Researcher: The target is a bacterial BrnT family toxin: MKFAWDEEKNATNMQKHGFDFADGEDLFDGQSPFLVAADEDDDHGEDRWRGIGVIQGRVVVAVFTEREPDIIRFISLRKANQQERRAYEEAIKDELGPH

The starting antibody Fv, numbered sequentially along each chain, is: VH: EVQLVESGGGLVQPGRSLRLSCTASGFSLDYYDTDWVRQAPGKGLEWVAEIESESYSYHTEYAESVKGRFTISRDDSKSIVYLQMNSLRTEDTALYYCTRQGEESSSYDLIEFMDVWGKGTTVTVSS VL: DIQMTQSPSSVSASVGDRVTITCRASQSIYDSLNWYQQKPGKAPKLLIYKASTLQSGVPSRFSGSGSGTDFTLTISSLQPEDFASYFCQQKRPNSVTFGGGTKVEME

The predicted pose of the binder on its target:
């Protein structure tokens, strides 16, 4: 799995949200649940994905695309809001609920 | 109703300490970041400190003017935010507000703003 | 640190006047700018967030514009209840700065 991004967008993301896109690679390492859906706030012209997962103990939301086989391109990375955290915590509880 | 109520203000001499309390009601404090903002008499607003929710390990930030002297903390089980103010100076004289951070987000952005304010508690530091 | 320069520091106006207040950031804050109103003896109240979005319950005579470094709050037709102080605020994960404030007072 390879990762890419626009360097100007990464600089903006660090200034606005405090995350380097390079930290987003941790979402794909299989160490914690990463819940992905099609992005409904999406622009036209490409498929975008919205994921909720954990980076270094922090619940975050990532927007990304898939380019070519095995290339993940980050668009946005921010901390989750209150509602997103609640939804993530409930969803991972359901994954762990059945024995 | 959503409310923040500050207490613990008063008149103190320079070099002394005070602890302010902010009691939250009408919402669950544990998922909200909170701040202290102060306003000296006849002056503008000055941000003092922030404490993030438990999900971010209660991370704190301070204005440079209070760093090392003030400590923000919270007890979510009691719905209270504290500001411990040590080594008080005359320039710390102000009305101290407690605030709650509201949020608006899309997939790409999170915007934060202070959507709930208490009425403040007055701290006067003078000889 | 990001400096916020707000002008004018005060303005005298009459009911019905158009009032414009400006706020300038020392570096780009994109659209992460909020506006607050404070009446004498009261706590501040949120008016506008994300440069141009009105908070619920705020009259449509208030509007915000700008992005990057230059921002404007406009009151299109001043009402008696609008005589107050107004503050801009930038908010980033590790930085919060208010402008110096603008007092809008009766001419």
């Amino acid at each position: 799995m390879k990762f890419a991004w626009d360097e100007e967008k990464n600089a903006t993301n660090m200034q606005k949200h405090g995350f380097d896109f390079a930290d987003g690679e941790d979402l794909f390492d299989g160490q914690s649940p990463f819940l992905v859906a099609a992005d409904e706030d999406d622009d036209h012209g490409e498929d975008r994905w919205r994921g909720i997962g954990v980076i270094q103990g922090r619940v975050v939301v990532a927007v990304f695309t898939e380019r070519e086989p095995d290339i993940i391109r980050f668009i946005s990375l921010r901390k989750a809001n209150q509602q997103e955290r609640r939804a993530y915590e409930e969803a991972i509880k359901d994954e762990l609920g059945p024995h | 109703e959503v409310q923040l109520v500050e207490s613990g203000g008063g008149l103190v001499q320079p070099g002394r300490s005070l602890r302010l309390s902010c009691t939250a009601s009408g919402f669950s404090l544990d998922y909200y970041d909170t701040d202290w903002v102060r306003q000296a008499p006849g002056k503008g607003l000055e941000w003092v400190a922030e404490i993030e929710s438990e999900s971010y390990s209660y991370h704190t930030e301070y204005a440079e003017s209070v760093k090392g002297r003030f400590t923000i903390s919270r007890d979510d089980s009691k719905s209270i935010v504290y500001l411990q103010m040590n080594s008080l100076r005359t320039e710390d004289t102000a009305l101290y507000y407690c605030t709650r951070q509201g949020e608006e987000s899309s997939s790409y952005d999170l915007i934060e703003f202070m959507d709930v304010w208490g009425k403040g508690t007055t701290v006067t530091v003078s000889s | 640190d990001i400096q916020m320069t707000q002008s004018p520091s005060s303005v005298s106006a009459s009911v019905g006047d158009r009032v414009t207040i400006t706020c300038r950031a020392s570096q780009s804050i994109y659209d992460s700018l909020n506006w607050y109103q404070q009446k004498p003896g009261k706590a501040p109240k949120l008016l506008i967030y994300k440069a141009s979005t009105l908070q619920s319950g705020v009259p449509s005579r208030f509007s915000g514009s700008g992005s990057g470094t230059d921002f404007t709050l406009t009151i299109s037709s001043l009402q008696p209840e609008d005589f107050a102080s107004y503050f801009c605020q930038q908010k980033r994960p590790n930085s919060v700065t208010f402008g110096g404030g603008t007092k809008v007072e009766m001419e």

Modeller: All structures and binding outcomes here are computed by a model, not measured.

Researcher: The first variant combines VH D33W and D109Q. These aspartates form salt bridges with target K79 and K16, respectively. What happens?

Modeller: It scores far below the starting design, which remains the working design. The model cannot place it reliably. Removing acids that face lysines is a plausible cause, as is the tryptophan's bulk, but the mutations cannot be judged separately.

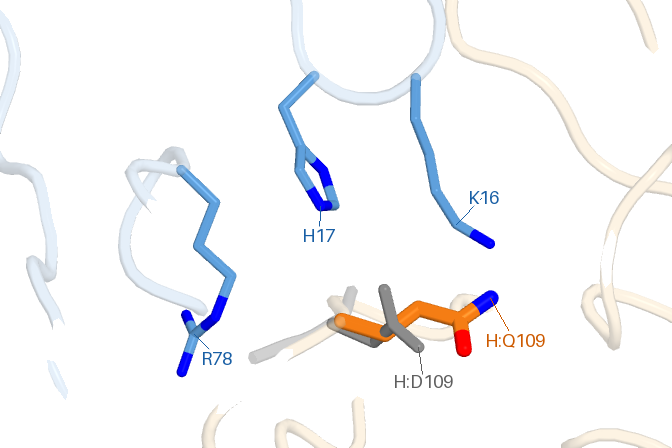
VH D109Q beside target K16, H17 and R78, with the old side chain gray, the new one orange and target residues blue. The close-ups each come from a single predicted structure, whose polar contacts are dashed; the description keeps to bonds found in a majority of the models.

Researcher: And VH D109Q with S107N? VH S107 lies against target D41 and hydrogen-bonds to it and to D39.

Modeller: The modelled interaction gets much weaker, again without a trustworthy pose. The shared VH D109Q is a suspect, though asparagine may also fit poorly where the small serine meets the target's acids.

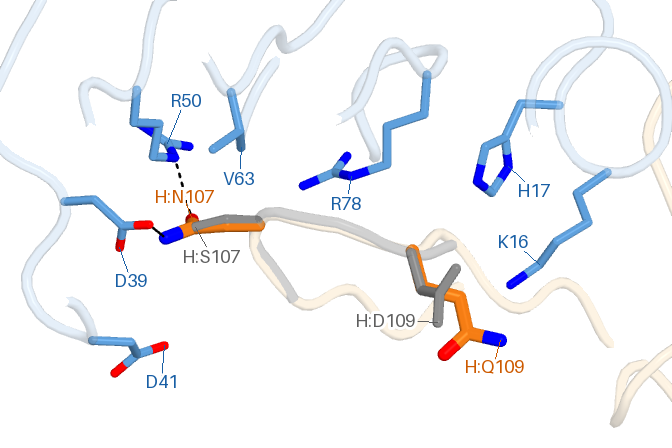
VH S107N and D109Q with target K16, H17, D39, D41, R50, V63 and R78.

Researcher: What about VH S53Y and Y108I? The serine grazes target R85. The tyrosine rests on target V63, I75 and S76 and hydrogen-bonds to D39 and R48, while its backbone bonds to target H17 and S76.

Modeller: This variant is superior by the score and becomes the working design. VH I108 keeps the backbone bonds and the packing on target V63 and S76, suggesting that a smaller hydrophobic side chain suffices. VH Y53 only brushes target R85 and E89, but VH D33 gains a salt bridge to R85, and VH S55 switches its hydrogen bond from R85 to E89. Either mutation could be responsible.

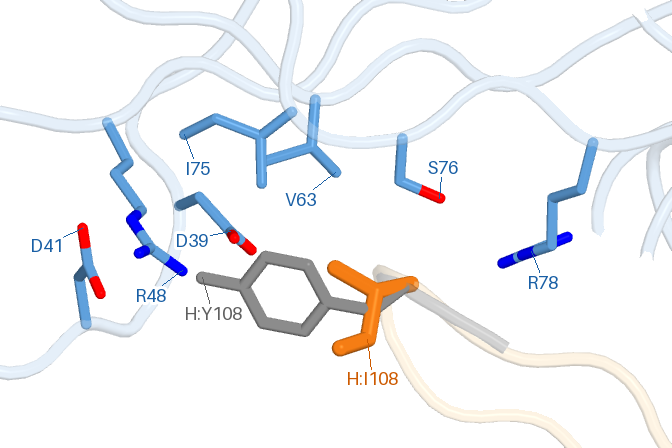
VH Y108I among target D39, D41, R48, V63, I75, S76 and R78.

Researcher: VH S105 hydrogen-bonds to target N81. How does S105D fare?

Modeller: It is expected to hurt badly. The aspartate loses that bond and merely skims target Q83. Neighbouring hydrogen bonds go too, from VH S106 to target R78 and from VH S107 to target D39, so the charge probably unsettles this stretch of CDR-H3.

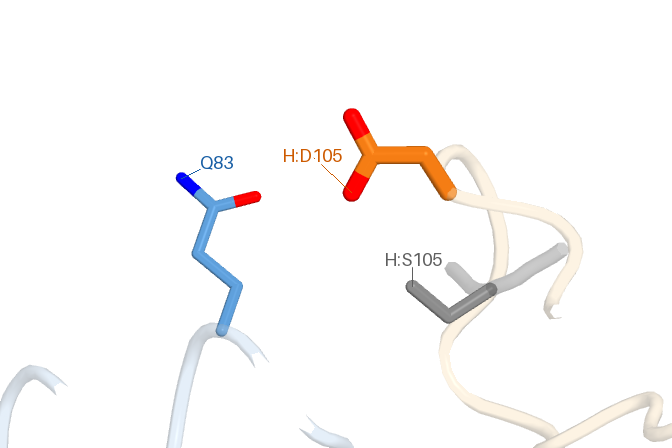
VH S105D near target Q83, with the old binder laid onto the new pose.

Researcher: Next is VH E103S. The glutamate lies against target N81 and hydrogen-bonds to the backbone of Q82.

Modeller: The modelled interaction gets stronger, and the mutation is carried forward. Serine hydrogen-bonds to target N81, VH E52 gains a salt bridge to target R85, and VH S107 settles against target D41. A short polar side chain may let the loop seat more closely.

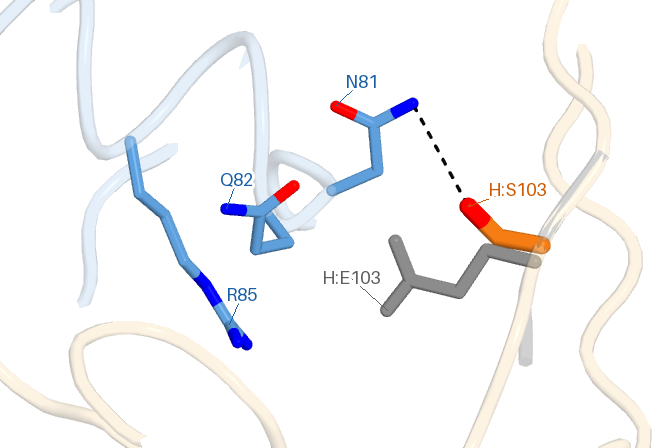
VH E103S with target N81, Q82 and R85.

Researcher: What of VH I108D with E112F? The isoleucine sits on target V63 and S76, and the glutamate pairs with target K79.

Modeller: That scores below the working design. VH D108 retains the backbone bond to target H17 but loses the packing and the bond to S76. VH F112 touches target K79 without balancing its charge. Both a charge beside valine and a lost salt bridge could be costly.

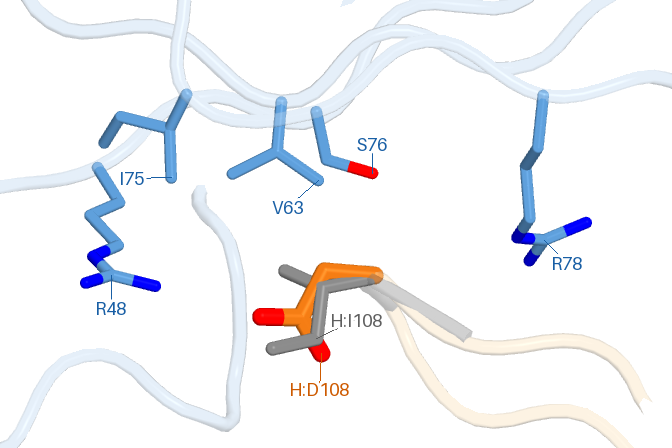
VH I108D with target R48, V63, I75, S76 and R78.

Researcher: Suppose VH E112F comes instead with VH Y32A, which removes a ring resting on target Q82.

Modeller: By the model, that variant is far less likely to bind. The alanine hardly reaches target Q82 and R85, and phenylalanine again replaces the salt bridge to target K79 with packing. The links from VH E52 to target R85 and VH S103 to target N81 also vanish. This pair alone cannot show which mutation matters more.

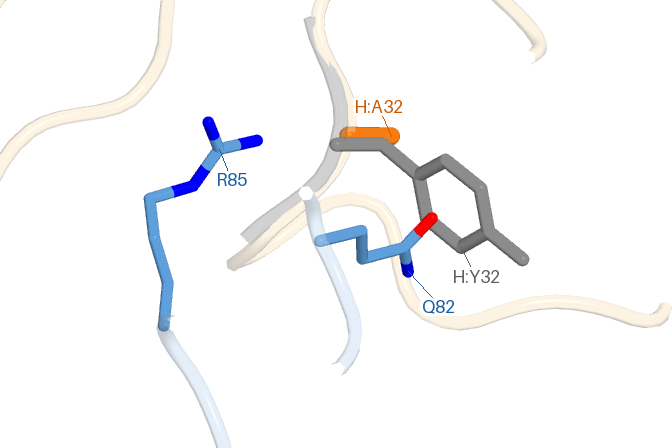
VH Y32A beside target Q82 and R85.

Researcher: VH Y58 has no consistent contact with the target. What does Y58T do?

Modeller: The score is essentially unchanged, so the working design keeps tyrosine. Threonine makes no lasting contact either, which probably explains the tolerance. Shifts elsewhere, including a salt bridge from VH E50 to target K79, bring no net gain.

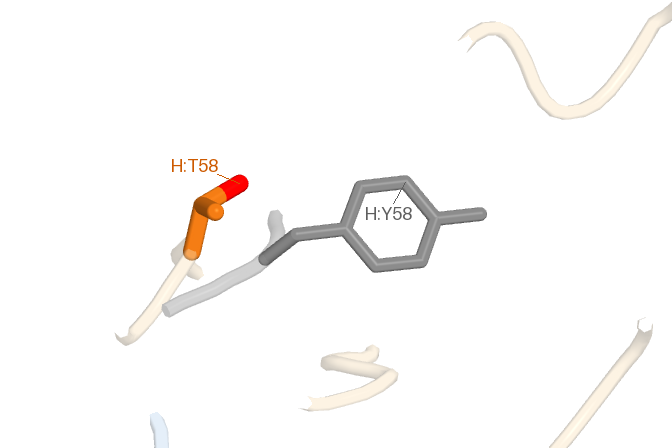
VH Y58T, with no target residue close enough to be drawn.

Researcher: And VH E112F alone, replacing the acid that pairs with target K79?

Modeller: It is far inferior by the score, and no dependable pose emerges. This isolates the mutation and suggests that the lysine needs an opposite charge here, which an aromatic ring cannot supply.

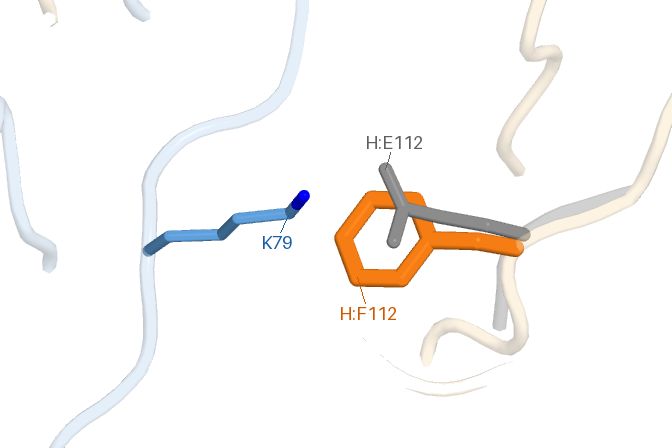
VH E112F beside target K79, with the variant laid onto the earlier design's pose.

Researcher: Then how about VH Y32A alone, taking the ring away from target Q82?

Modeller: It scores about level with the working design and is not adopted. Alanine keeps only a glancing contact with target Q82, so the ring's packing seems dispensable. That points to VH E112F as the main liability when the two are combined.

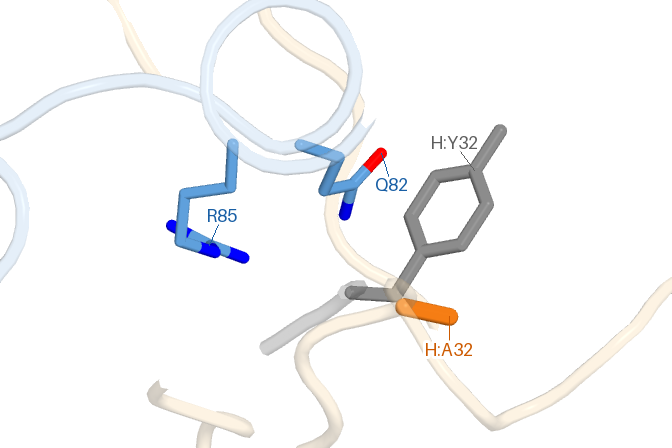
VH Y32A with target Q82 and R85.

Researcher: Consider VH S106N with VL Y30V. The serine's backbone bonds to target R78, while the tyrosine covers target T12, Q15 and K16 and hydrogen-bonds to Q15.

Modeller: Predicted binding stays much the same, and neither is kept. VH N106 preserves the backbone bond, which needs no particular side chain. VL V30 still touches target Q15 and K16, and new contacts, including a salt bridge from VL D31 to K16, may offset its shorter reach.

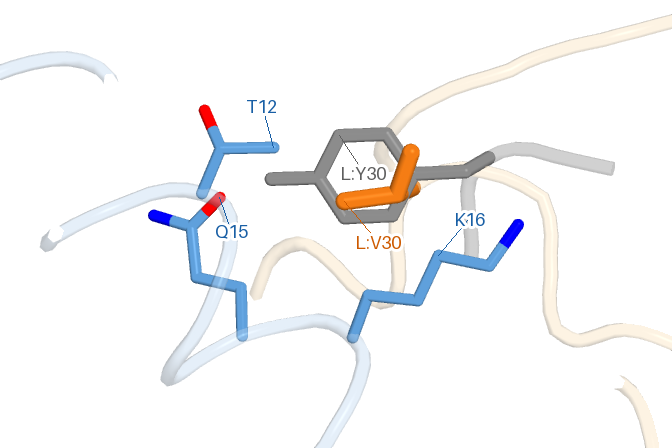
VL Y30V against target T12, Q15 and K16.

Researcher: VH D109E lengthens the acid paired with target K16. What follows?

Modeller: The modelled interaction gets weaker. Glutamate keeps the salt bridge and adds a backbone hydrogen bond to target R78, so the contacts do not explain the drop. Preserving the charge is evidently not enough.

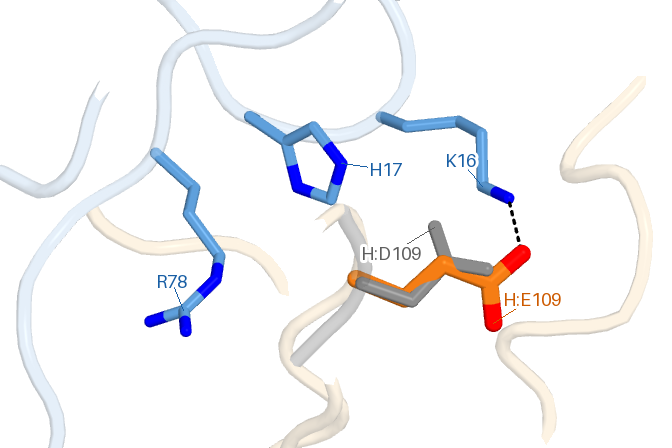
VH D109E with target K16, H17 and R78.

Researcher: VL R92 leans on target Q15 and hydrogen-bonds to its backbone. What about R92Y?

Modeller: It is expected to hurt greatly, and the model finds no convincing placement. Arginine's flexible reach and hydrogen-bond donors may suit the backbone at this helix end better than a rigid ring does.

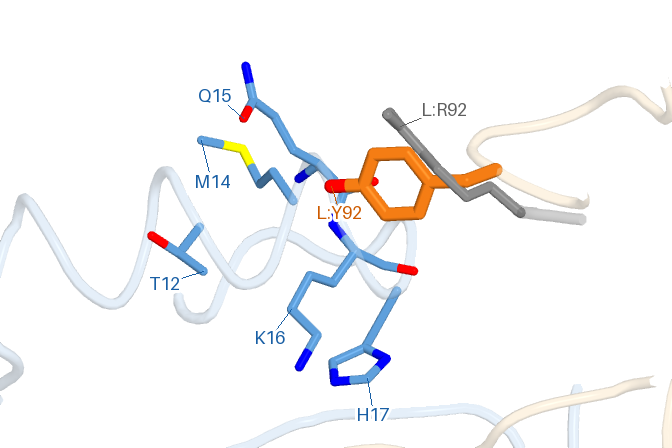
VL R92Y near target T12, M14, Q15, K16 and H17, with the variant laid onto the earlier design's pose.

Researcher: Now take VH E52D with D109Y. The glutamate forms salt bridges with target R58, K79 and R85, and the aspartate with target K16.

Modeller: The variant scores far below the working design. The shorter VH D52 holds target R58 and K79 but loses R85. VH Y109 has a backbone bond to target R78 and no salt bridge, and VH S107 lets go of target D41. Lost charge pairing is a likely cause, though neither mutation is isolated.

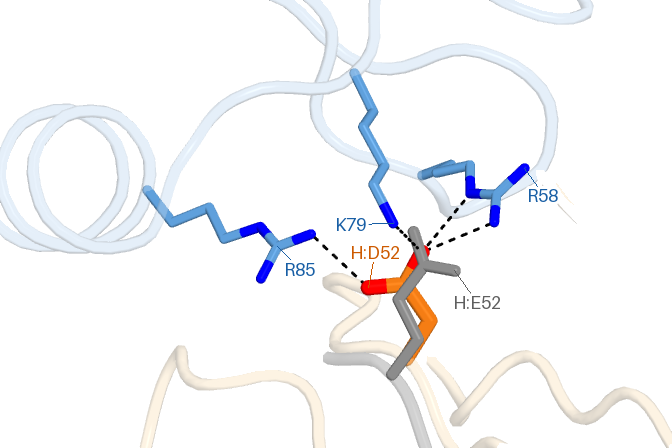
VH E52D among target R58, K79 and R85.

Researcher: How do VH S107I and VL Y30N fare? The serine hydrogen-bonds to target D39 and, through its backbone, to D41 and R78. The tyrosine lies along target T12, Q15 and K16.

Modeller: Binding becomes much less likely, by the model, and the pose is too uncertain to read. Since VL position 30 accepts valine in another pair, I suspect the bulky, nonpolar isoleucine beside the target's acids, but asparagine could contribute.

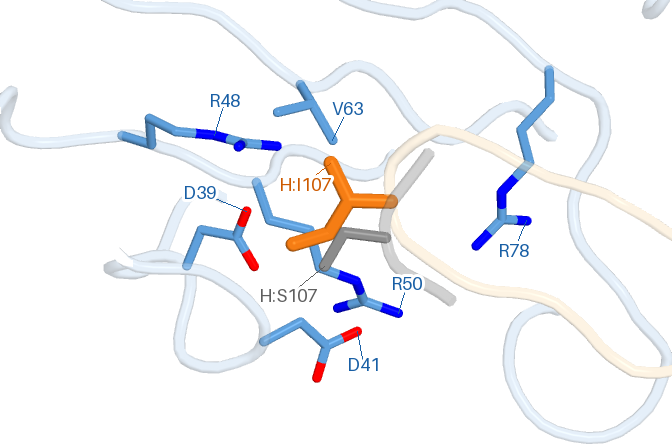
VH S107I near target D39, D41, R48, R50, V63 and R78, with the variant laid onto the earlier design's pose.

Researcher: What about VH L29D with VL S32Y? Neither original residue touches the target consistently.

Modeller: Together they are expected to help, and both enter the working design. VL Y32 now lies against target K16, while VH D29 still has no regular partner. VH E50 also replaces VH D33 in pairing with target K79. A ring along the lysine's aliphatic stem could explain the gain, but so could an indirect effect of the aspartate on CDR-H1.

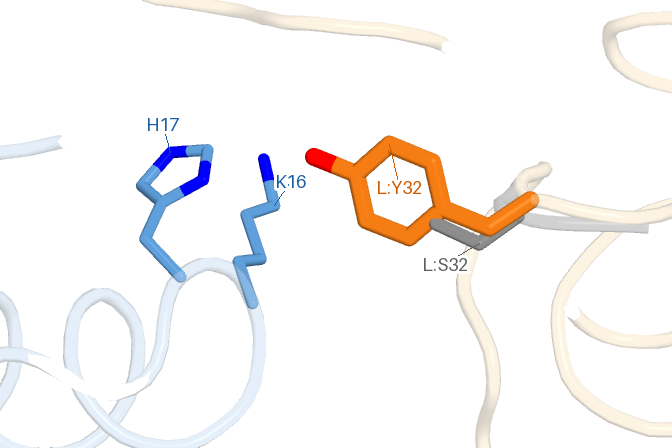
VL S32Y beside target K16 and H17.

Researcher: And VH I108L with L110I? The first position contacts target V63 and S76, the second target K79 and N81.

Modeller: The score hardly moves, so the working design stands. VH L108 reproduces the isoleucine's contacts, and VH I110 adds target R78 to its neighbours, while VH E50 loses its salt bridge to target K79. Similar aliphatic shapes seem to serve about equally well.

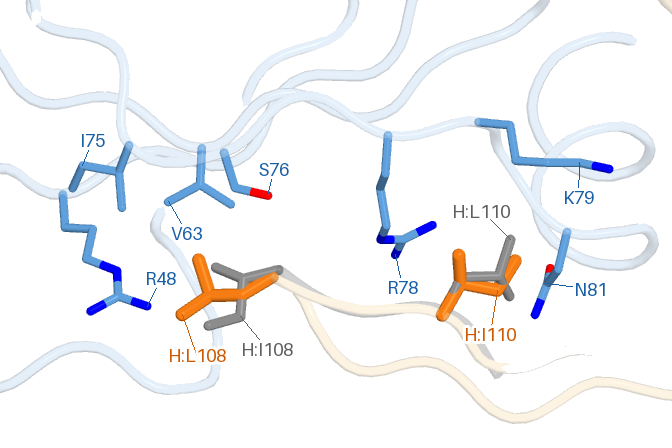
VH I108L and L110I with target R48, V63, I75, S76, R78, K79 and N81.

Researcher: Which design is best overall?

Modeller: The one carrying VH L29D, S53Y, E103S and Y108I with VL S32Y. It scores far above the start and has a confidently predicted interface: VH: EVQLVESGGGLVQPGRSLRLSCTASGFSDDYYDTDWVRQAPGKGLEWVAEIEYESYSYHTEYAESVKGRFTISRDDSKSIVYLQMNSLRTEDTALYYCTRQGSESSSIDLIEFMDVWGKGTTVTVSS VL: DIQMTQSPSSVSASVGDRVTITCRASQSIYDYLNWYQQKPGKAPKLLIYKASTLQSGVPSRFSGSGSGTDFTLTISSLQPEDFASYFCQQKRPNSVTFGGGTKVEME

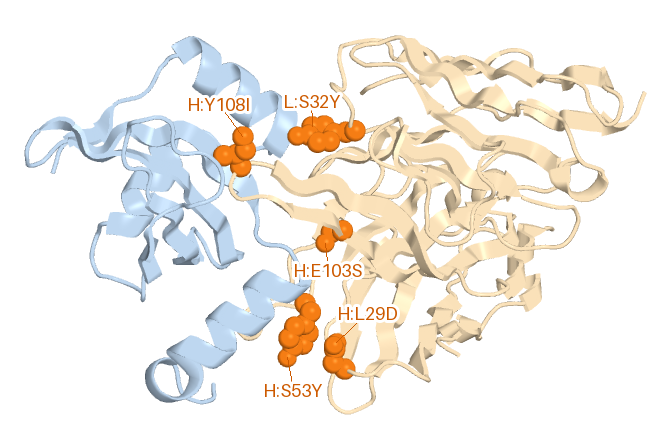
The whole final complex, with the target pale blue, the binder pale orange and side chains that differ from the start as orange spheres.

Researcher: So what does this target want from a binder?

Modeller: The predictions favor acids facing its basic residues, most clearly VH E112 at target K79, with VH D33, E50 and E52 around target R58, K79 and R85. At VH 109 they prefer aspartate even to glutamate.

In CDR-H3, they favor small polar side chains: serines at VH 103 and 105 by target N81, and probably at VH 107 by target D39 and D41. Leucine or isoleucine suits VH 108, over target V63, and VH 110, over target K79, while the loop's backbone bonds to target H17, S76 and R78. Around target Q15 and K16, they favor VL R92 and possibly tyrosine at VL 32. VH 32 and 58 are more forgiving.

By the model, the things to avoid are trading salt bridges for aromatic bulk, putting tyrosine at VL 92, and adding charge or size to the serines at VH 105 and 107.